# Editing a helical minibinder against an HxlR family regulator

The starting design was a 65-residue minibinder that laid two helices against a DNA-binding HxlR family transcriptional regulator from Bacteroidota.

Target sequence: MKVIKDENLPDKEACAGSLKNVIDALYVLNGKWKLALILSLVQSSKRFNEIQQELTGISAKVLAKELKDLELNDFIKRNVYPTTPVSIIYEATGYSRTLKNVLGELSAWGEQHREKVKQSMRKQS

Starting binder: SNAELVDEYYSGASGLRSFFSSSLQYLEEYGDQGDAEIREIKSELRDMISTLSSFLEFLERKRAQ

The binder's first helix set Leu5 and Tyr9 against the target's Leu39 and Lys100, and Phe19 against its Trp109 and Gly110. The second helix covered the target's loop residue Leu29 with Met48, Thr51 and Leu52, and its Ala36 with Phe55 and Phe58. Salt bridges joined binder Glu8 to target Lys100 and binder Lys62 to target Glu54.

All structures and effects on binding here were computed, not measured. Each step was made on, and compared with, the best design so far, called the template.

## Step 1: Position 9

With tryptophan in place of Tyr9, the variant was predicted, all told, to bind about as well as the template. Tyrosine had rested on the target's Leu39 and Lys100, and the larger ring also reached Ile38, Leu99 and Leu103. Tryptophan fitted this mostly hydrophobic patch, but the added contact brought no clear gain and the edit was not kept.

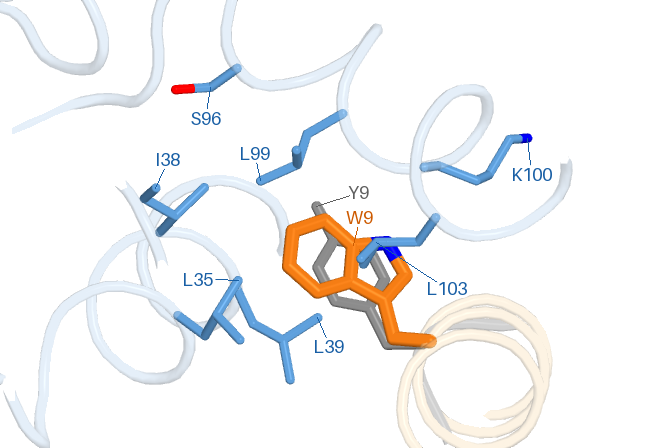
Tryptophan in place of Tyr9 near target Leu39, Lys100 and Leu103, with the old side chain gray, the new one orange and target residues blue. In every panel, a dashed line is a polar contact in that particular model; the text follows the consensus of the predictions, so the two can differ.

## Step 2: Position 9

With glycine in place of Tyr9, the binder's predicted hold was weaker, and no reliable pose emerged. Glycine leaves nothing to cover the target's Leu39 and Lys100, and it tends to loosen helices. Either could explain why it did worse than both aromatic residues. Tyr9 stayed.

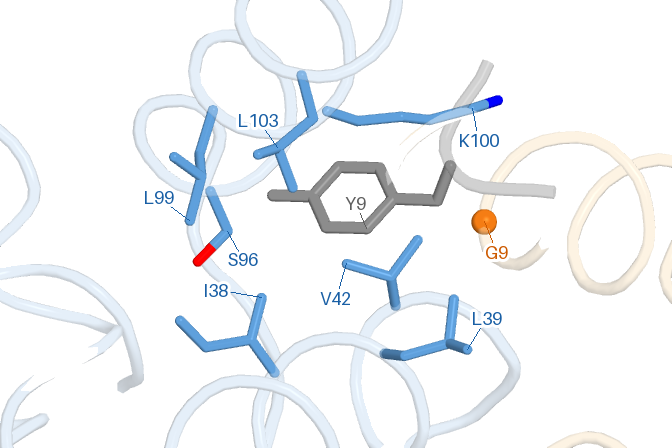
Glycine in place of Tyr9, with target Leu39, Lys100 and Leu103.

## Step 3: Positions 9, 19, 48 and 59

This step put phenylalanine in place of Tyr9, leucine in place of Phe19, valine in place of Met48 and phenylalanine in place of Leu59. The computed effect on binding was unfavorable, and the set was dropped. The variant could not be placed with confidence. Smaller side chains may have covered the target's Trp109 and Leu29 less well, or the new ring at 59 may have crowded its Leu39, but no edit could be singled out.

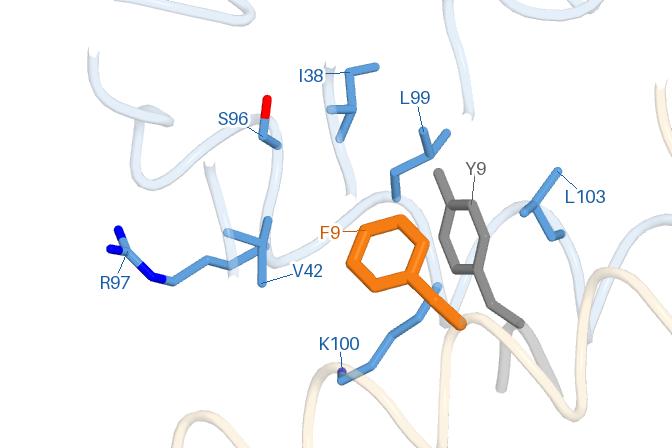
Phenylalanine in place of Tyr9, with target Ile38, Leu99, Lys100 and Leu103.

## Step 4: Positions 8, 15, 54 and 58

Next came aspartate in place of Glu8, isoleucine in place of Gly15, valine in place of Ser54 and methionine in place of Phe58. According to the prediction, this variant bound worse than the template, which stayed. Its pose was uncertain, leaving only possible causes: a shorter reach to the target's Lys100, new bulk beside its Ser107 and Lys32, and the loss of a ring from its Ala36 and Leu55.

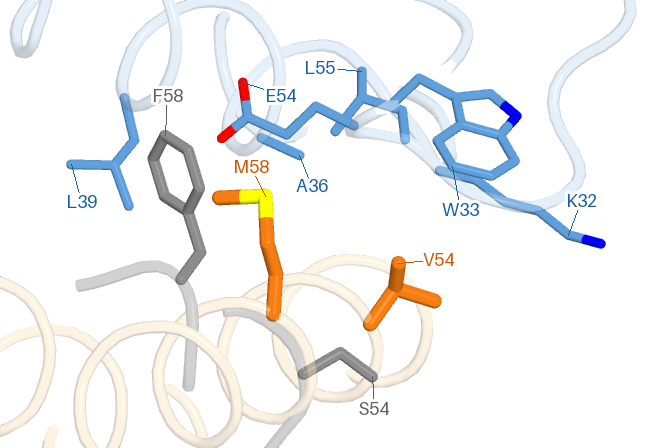
Methionine in place of Phe58 and valine in place of Ser54, with target Lys32, Ala36 and Leu55.

## Step 5: Position 5

The variant with tyrosine in place of Leu5 showed poorer predicted binding and was set aside. Leucine had nestled among the target's Leu39, Val42 and Lys100. A long, rigid ring may not fit there, though no dependable pose was available to confirm it.

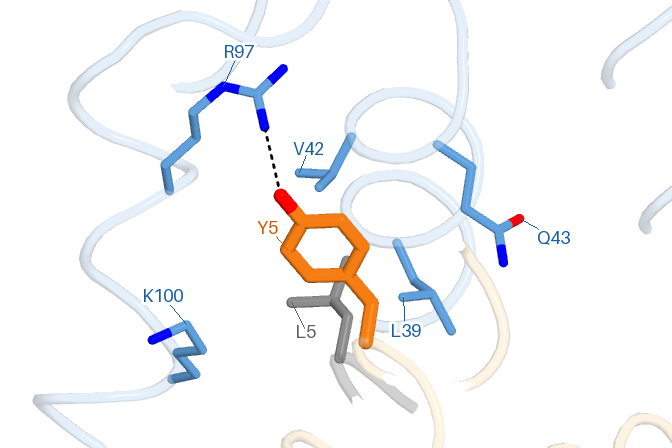
Tyrosine in place of Leu5, with target Leu39, Val42 and Lys100.

## Step 6: Positions 8, 20, 59 and 62

The edits were valine in place of Glu8, tryptophan in place of Phe20, lysine in place of Leu59 and glutamate in place of Lys62. Altogether, the variant was expected to bind far more weakly, and it was discarded. No trustworthy pose was found. The set removed the charged partners of the target's Lys100 and Glu54, put an acid near that glutamate, and brought a charge to its hydrophobic Leu39. Any of these, or the larger ring by its Leu29, could have contributed.

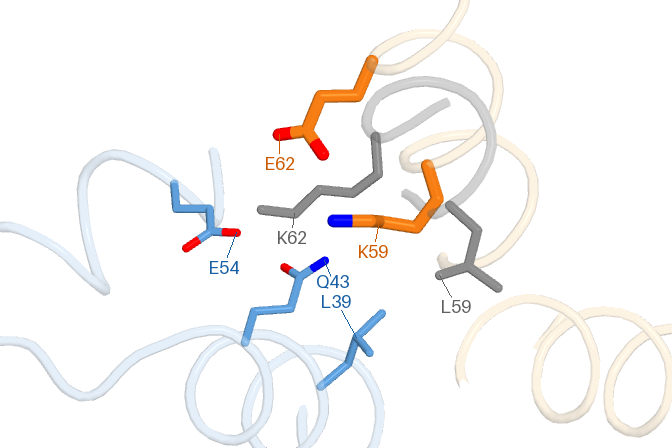
Glutamate in place of Lys62 and lysine in place of Leu59, laid onto the earlier design's pose, with target Leu39, Gln43 and Glu54.

## Step 7: Positions 5, 8, 52 and 62

This variant had alanine in place of Leu5, lysine in place of Glu8, arginine in place of Leu52 and serine in place of Lys62. Its modelled hold on the target was far weaker, so the template stayed. The pose was again unresolved. Both salt bridges had lost their binder partners, a positive charge replaced the leucine on the target's Leu29, and alanine offered its Leu39 little surface. These plausible costs could not be separated.

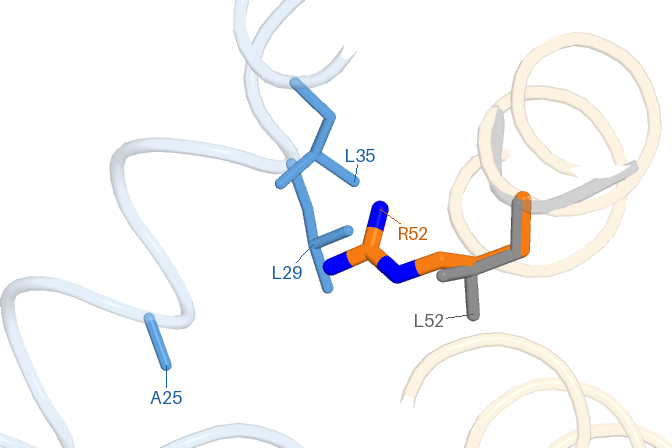
Arginine in place of Leu52, laid onto the earlier design's pose, with target Ala25, Leu29 and Leu35.

## Step 8: Position 20

Methionine in place of Phe20 had essentially no computed effect on binding and was not adopted. Both side chains lay against the target's Leu29, suggesting that a flexible hydrophobic chain could stand in for the ring. Elsewhere, binder Ser11 gained a backbone hydrogen bond with target Ser107, while binder Phe19 left target Gly110 and binder Leu59 left target Leu39.

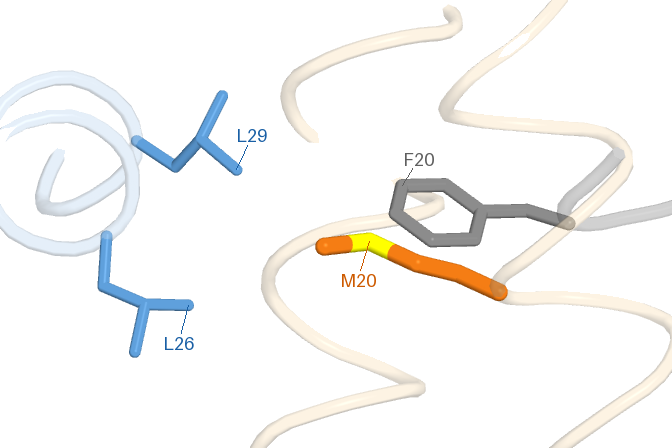
Methionine in place of Phe20, with target Leu26 and Leu29.

## Step 9: Position 51

With asparagine in place of Thr51, the prediction was for better binding than the template's. Threonine had simply leaned on the target's Leu29. Asparagine hydrogen-bonded to that residue's backbone and lay against Gly31 and Lys32. Loops expose backbone groups that an amide can pair with, which probably helped in this pose, even though binder Leu59 lost touch with target Leu39. The variant became the template.

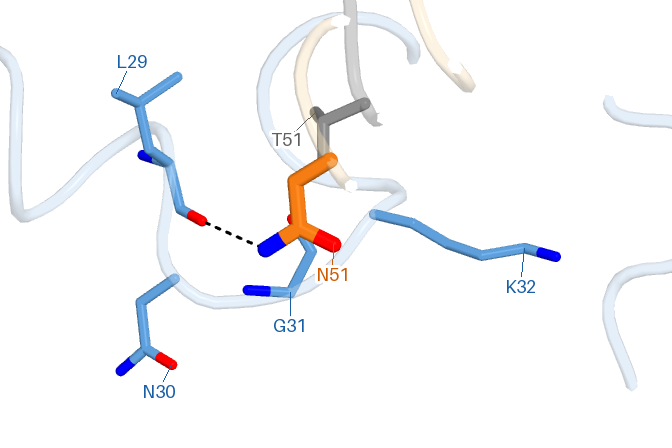
Asparagine in place of Thr51, with target Leu29, Asn30, Gly31 and Lys32.

## Step 10: Position 12

The variant with proline in place of Gly12 showed poorer predicted binding and was not kept. Glycine had only grazed the target's Leu103 and Ser107. Proline lacks a backbone NH and can bend a helix, which this template may not have accommodated, but the pose was too uncertain to tell.

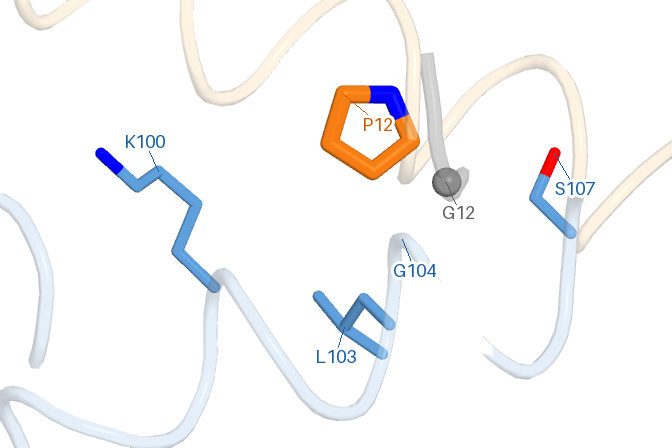
Proline in place of Gly12, with target Leu103, Gly104 and Ser107.

## Step 11: Positions 2, 9, 12 and 54

This step combined tryptophan in place of Asn2, tryptophan in place of Tyr9, proline in place of Gly12 and aspartate in place of Ser54. All told, the variant was predicted to bind more strongly, and it became the template.

The pose shifted. Asn2 had touched only the target's Gln43, whereas Trp2 spread over Leu39, Ser40, Gln43 and Glu54 and hydrogen-bonded to that glutamate. Trp9 added the target's Leu99, Pro12 settled on its Leu103, and the binder's Asp54 stayed against target Lys32. Neither Trp9 nor Pro12 had helped alone, so they may have been passengers or depended on the new setting. This step could not divide the credit.

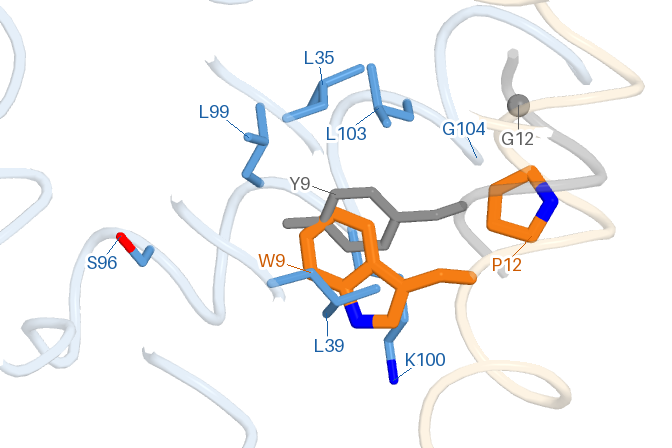
Tryptophan in place of Tyr9 and proline in place of Gly12, with target Leu39, Leu99, Lys100 and Leu103.

## Step 12: Position 2

With asparagine in place of Trp2, the binder's predicted hold was far weaker. Asparagine hydrogen-bonded to the target's Gln43 but gave up its Leu39, Ser40 and Glu54, and binder Leu5 slipped off target Val42. This lone reversal showed that the template relied heavily on Trp2, probably because indole offers both a broad packing surface and a hydrogen-bond donor. Trp2 stayed.

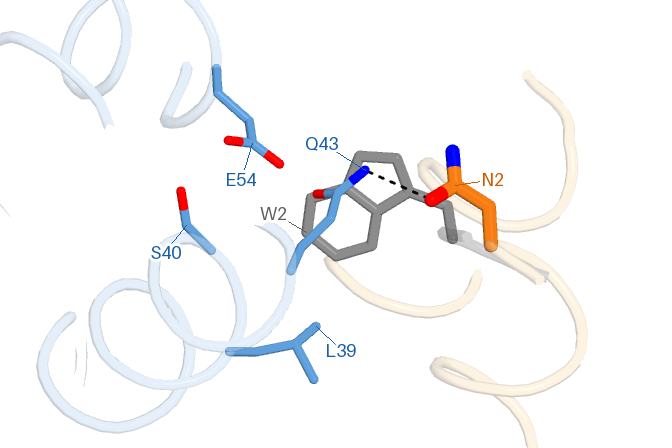
Asparagine in place of Trp2, with target Leu39, Ser40, Gln43 and Glu54.

## Step 13: Positions 2, 9, 12 and 51

The edits were asparagine in place of Trp2, phenylalanine in place of Trp9, glycine in place of Pro12 and threonine in place of Asn51. Their computed effect was unfavorable, and the template stayed. Asn2 reached only the target's Gln43, Phe9 missed its Leu99, Gly12 merely brushed its Leu103, and Thr51 lacked asparagine's bonds to the loop backbone. The drop was milder than with Asn2 alone, so the other edits together apparently softened that loss.

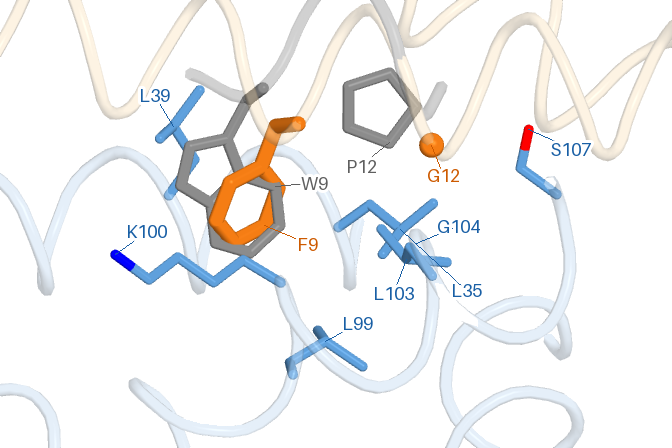
Phenylalanine in place of Trp9 and glycine in place of Pro12, with target Leu39, Leu99, Lys100 and Leu103.

## Step 14: Position 8

With arginine in place of Glu8, the variant was predicted to bind worse than the template and was dropped. Arginine still lay along the target's Lys100, but a salt bridge had become a meeting of like charges, the likely cause. Binder Ser22 also lost its hydrogen bond to target Arg114.

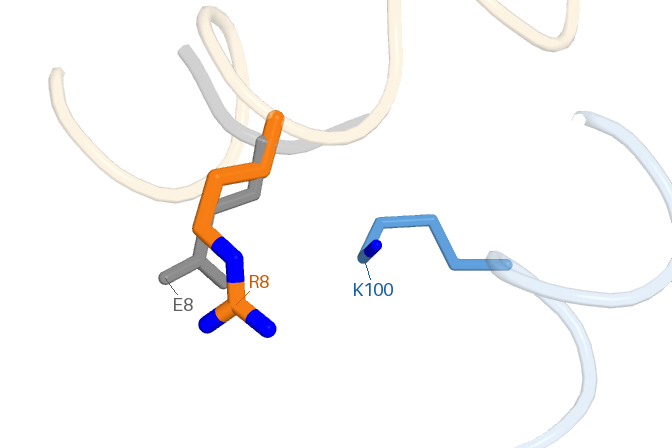
Arginine in place of Glu8, with target Lys100.

## Step 15: Positions 8, 40, 52 and 55

This variant carried glutamine in place of Glu8, aspartate in place of Glu40, and histidine in place of both Leu52 and Phe55. It showed far poorer predicted binding and was discarded. No convincing pose emerged. Polar histidines may have suited the target's Leu29, Leu35 and Leu39 poorly, while the partner of its Lys100 was neutralized and that of its Lys20 shortened. The individual costs remained unknown.

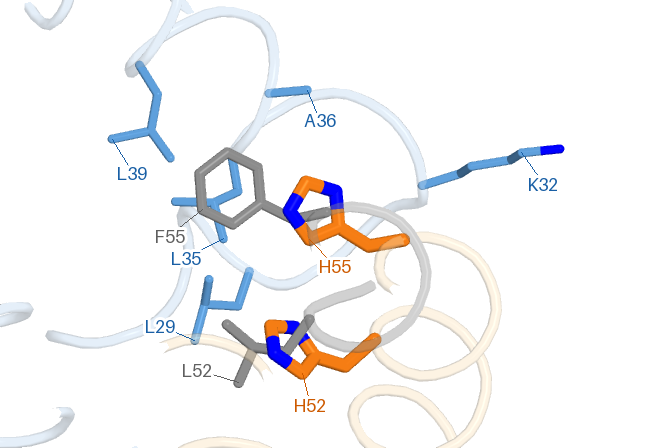
Histidine in place of Phe55 and Leu52, with target Leu29, Leu35, Ala36 and Leu39.

## Step 16: Position 51

With threonine in place of Asn51, the variant was expected, overall, to bind far more strongly, and it became the template. Asparagine had been bonding to the backbone of the target's Leu29 and Gly31. Threonine kept the Gly31 bond and both packed against and hydrogen-bonded to Asn30. The binder's Glu44 and Asp47 gained contact with target Tyr27, while its Phe20 and Met48 left target Leu29.

This undid step 9, but in a different setting. After the shift in step 11, the shorter side chain apparently let the second helix sit better against the loop and Tyr27.

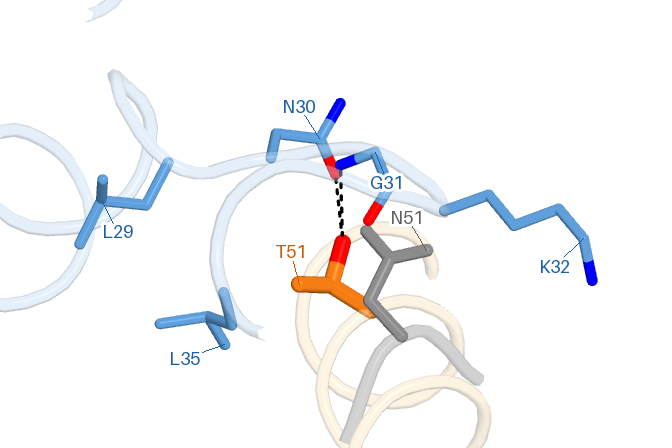
Threonine in place of Asn51, with target Leu29, Asn30 and Gly31.

## Step 17: Position 44

With leucine in place of Glu44, the modelled hold was about unchanged, and the edit was not kept. Both residues rested on the target's Ile23 and Tyr27. Leucine gave up a salt bridge with its Lys20 but also removed a like charge near its Asp24, and the two effects may have cancelled.

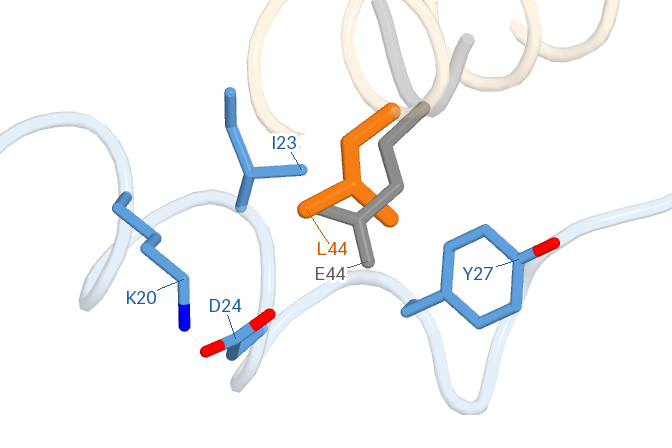
Leucine in place of Glu44, with target Lys20, Ile23, Asp24 and Tyr27.

## What the predictions favor

The best design came from step 16 and was predicted to bind far better than the start, with a confidently modelled interface. It carried Trp2, Trp9, Pro12 and Asp54, with Thr51 restored.

Final binder: SWAELVDEWYSPASGLRSFFSSSLQYLEEYGDQGDAEIREIKSELRDMISTLSDFLEFLERKRAQ

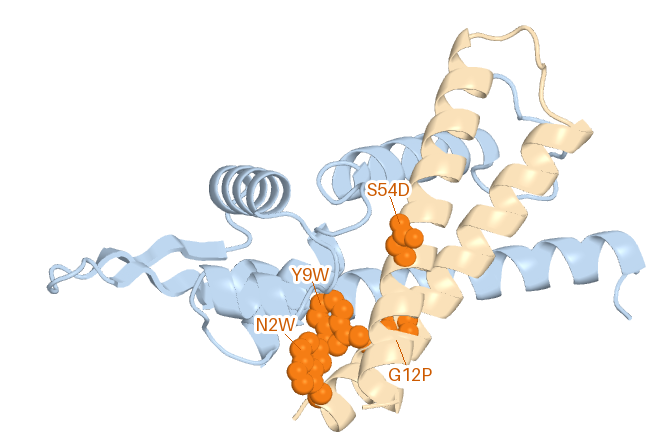
The final complex, with the target pale blue, the binder pale orange and side chains that differ from the start as orange spheres.

The predictions favored tryptophan at binder position 2, spanning the target's Leu39 to Glu54, with leucine at 5, an aromatic ring at 9 and glutamate at 8 facing target Lys100. At 51 they favored a small hydrogen-bonding side chain for the target's loop, with threonine preferred in the final pose. Pro12 and Asp54 came as part of a set, and neither was shown to help alone.

The binder's Phe19, Phe20, Met48, Phe55 and Phe58 supplied further hydrophobic packing, and its Glu40 and Lys62 paired with the target's Lys20 and Glu54, though their individual worth was not established. Methionine at 20 and leucine at 44 were tolerated where tried.

The predictions argued against losing Trp2, tyrosine at 5, glycine at 9, a positive charge at 8, and proline at 12 without accompanying edits. Sets that disrupted salt bridges while putting polar groups on the hydrophobic face fared especially poorly. Because preferences at 12 and 51 depended on the rest of the design, those positions deserve retesting whenever the pose moves.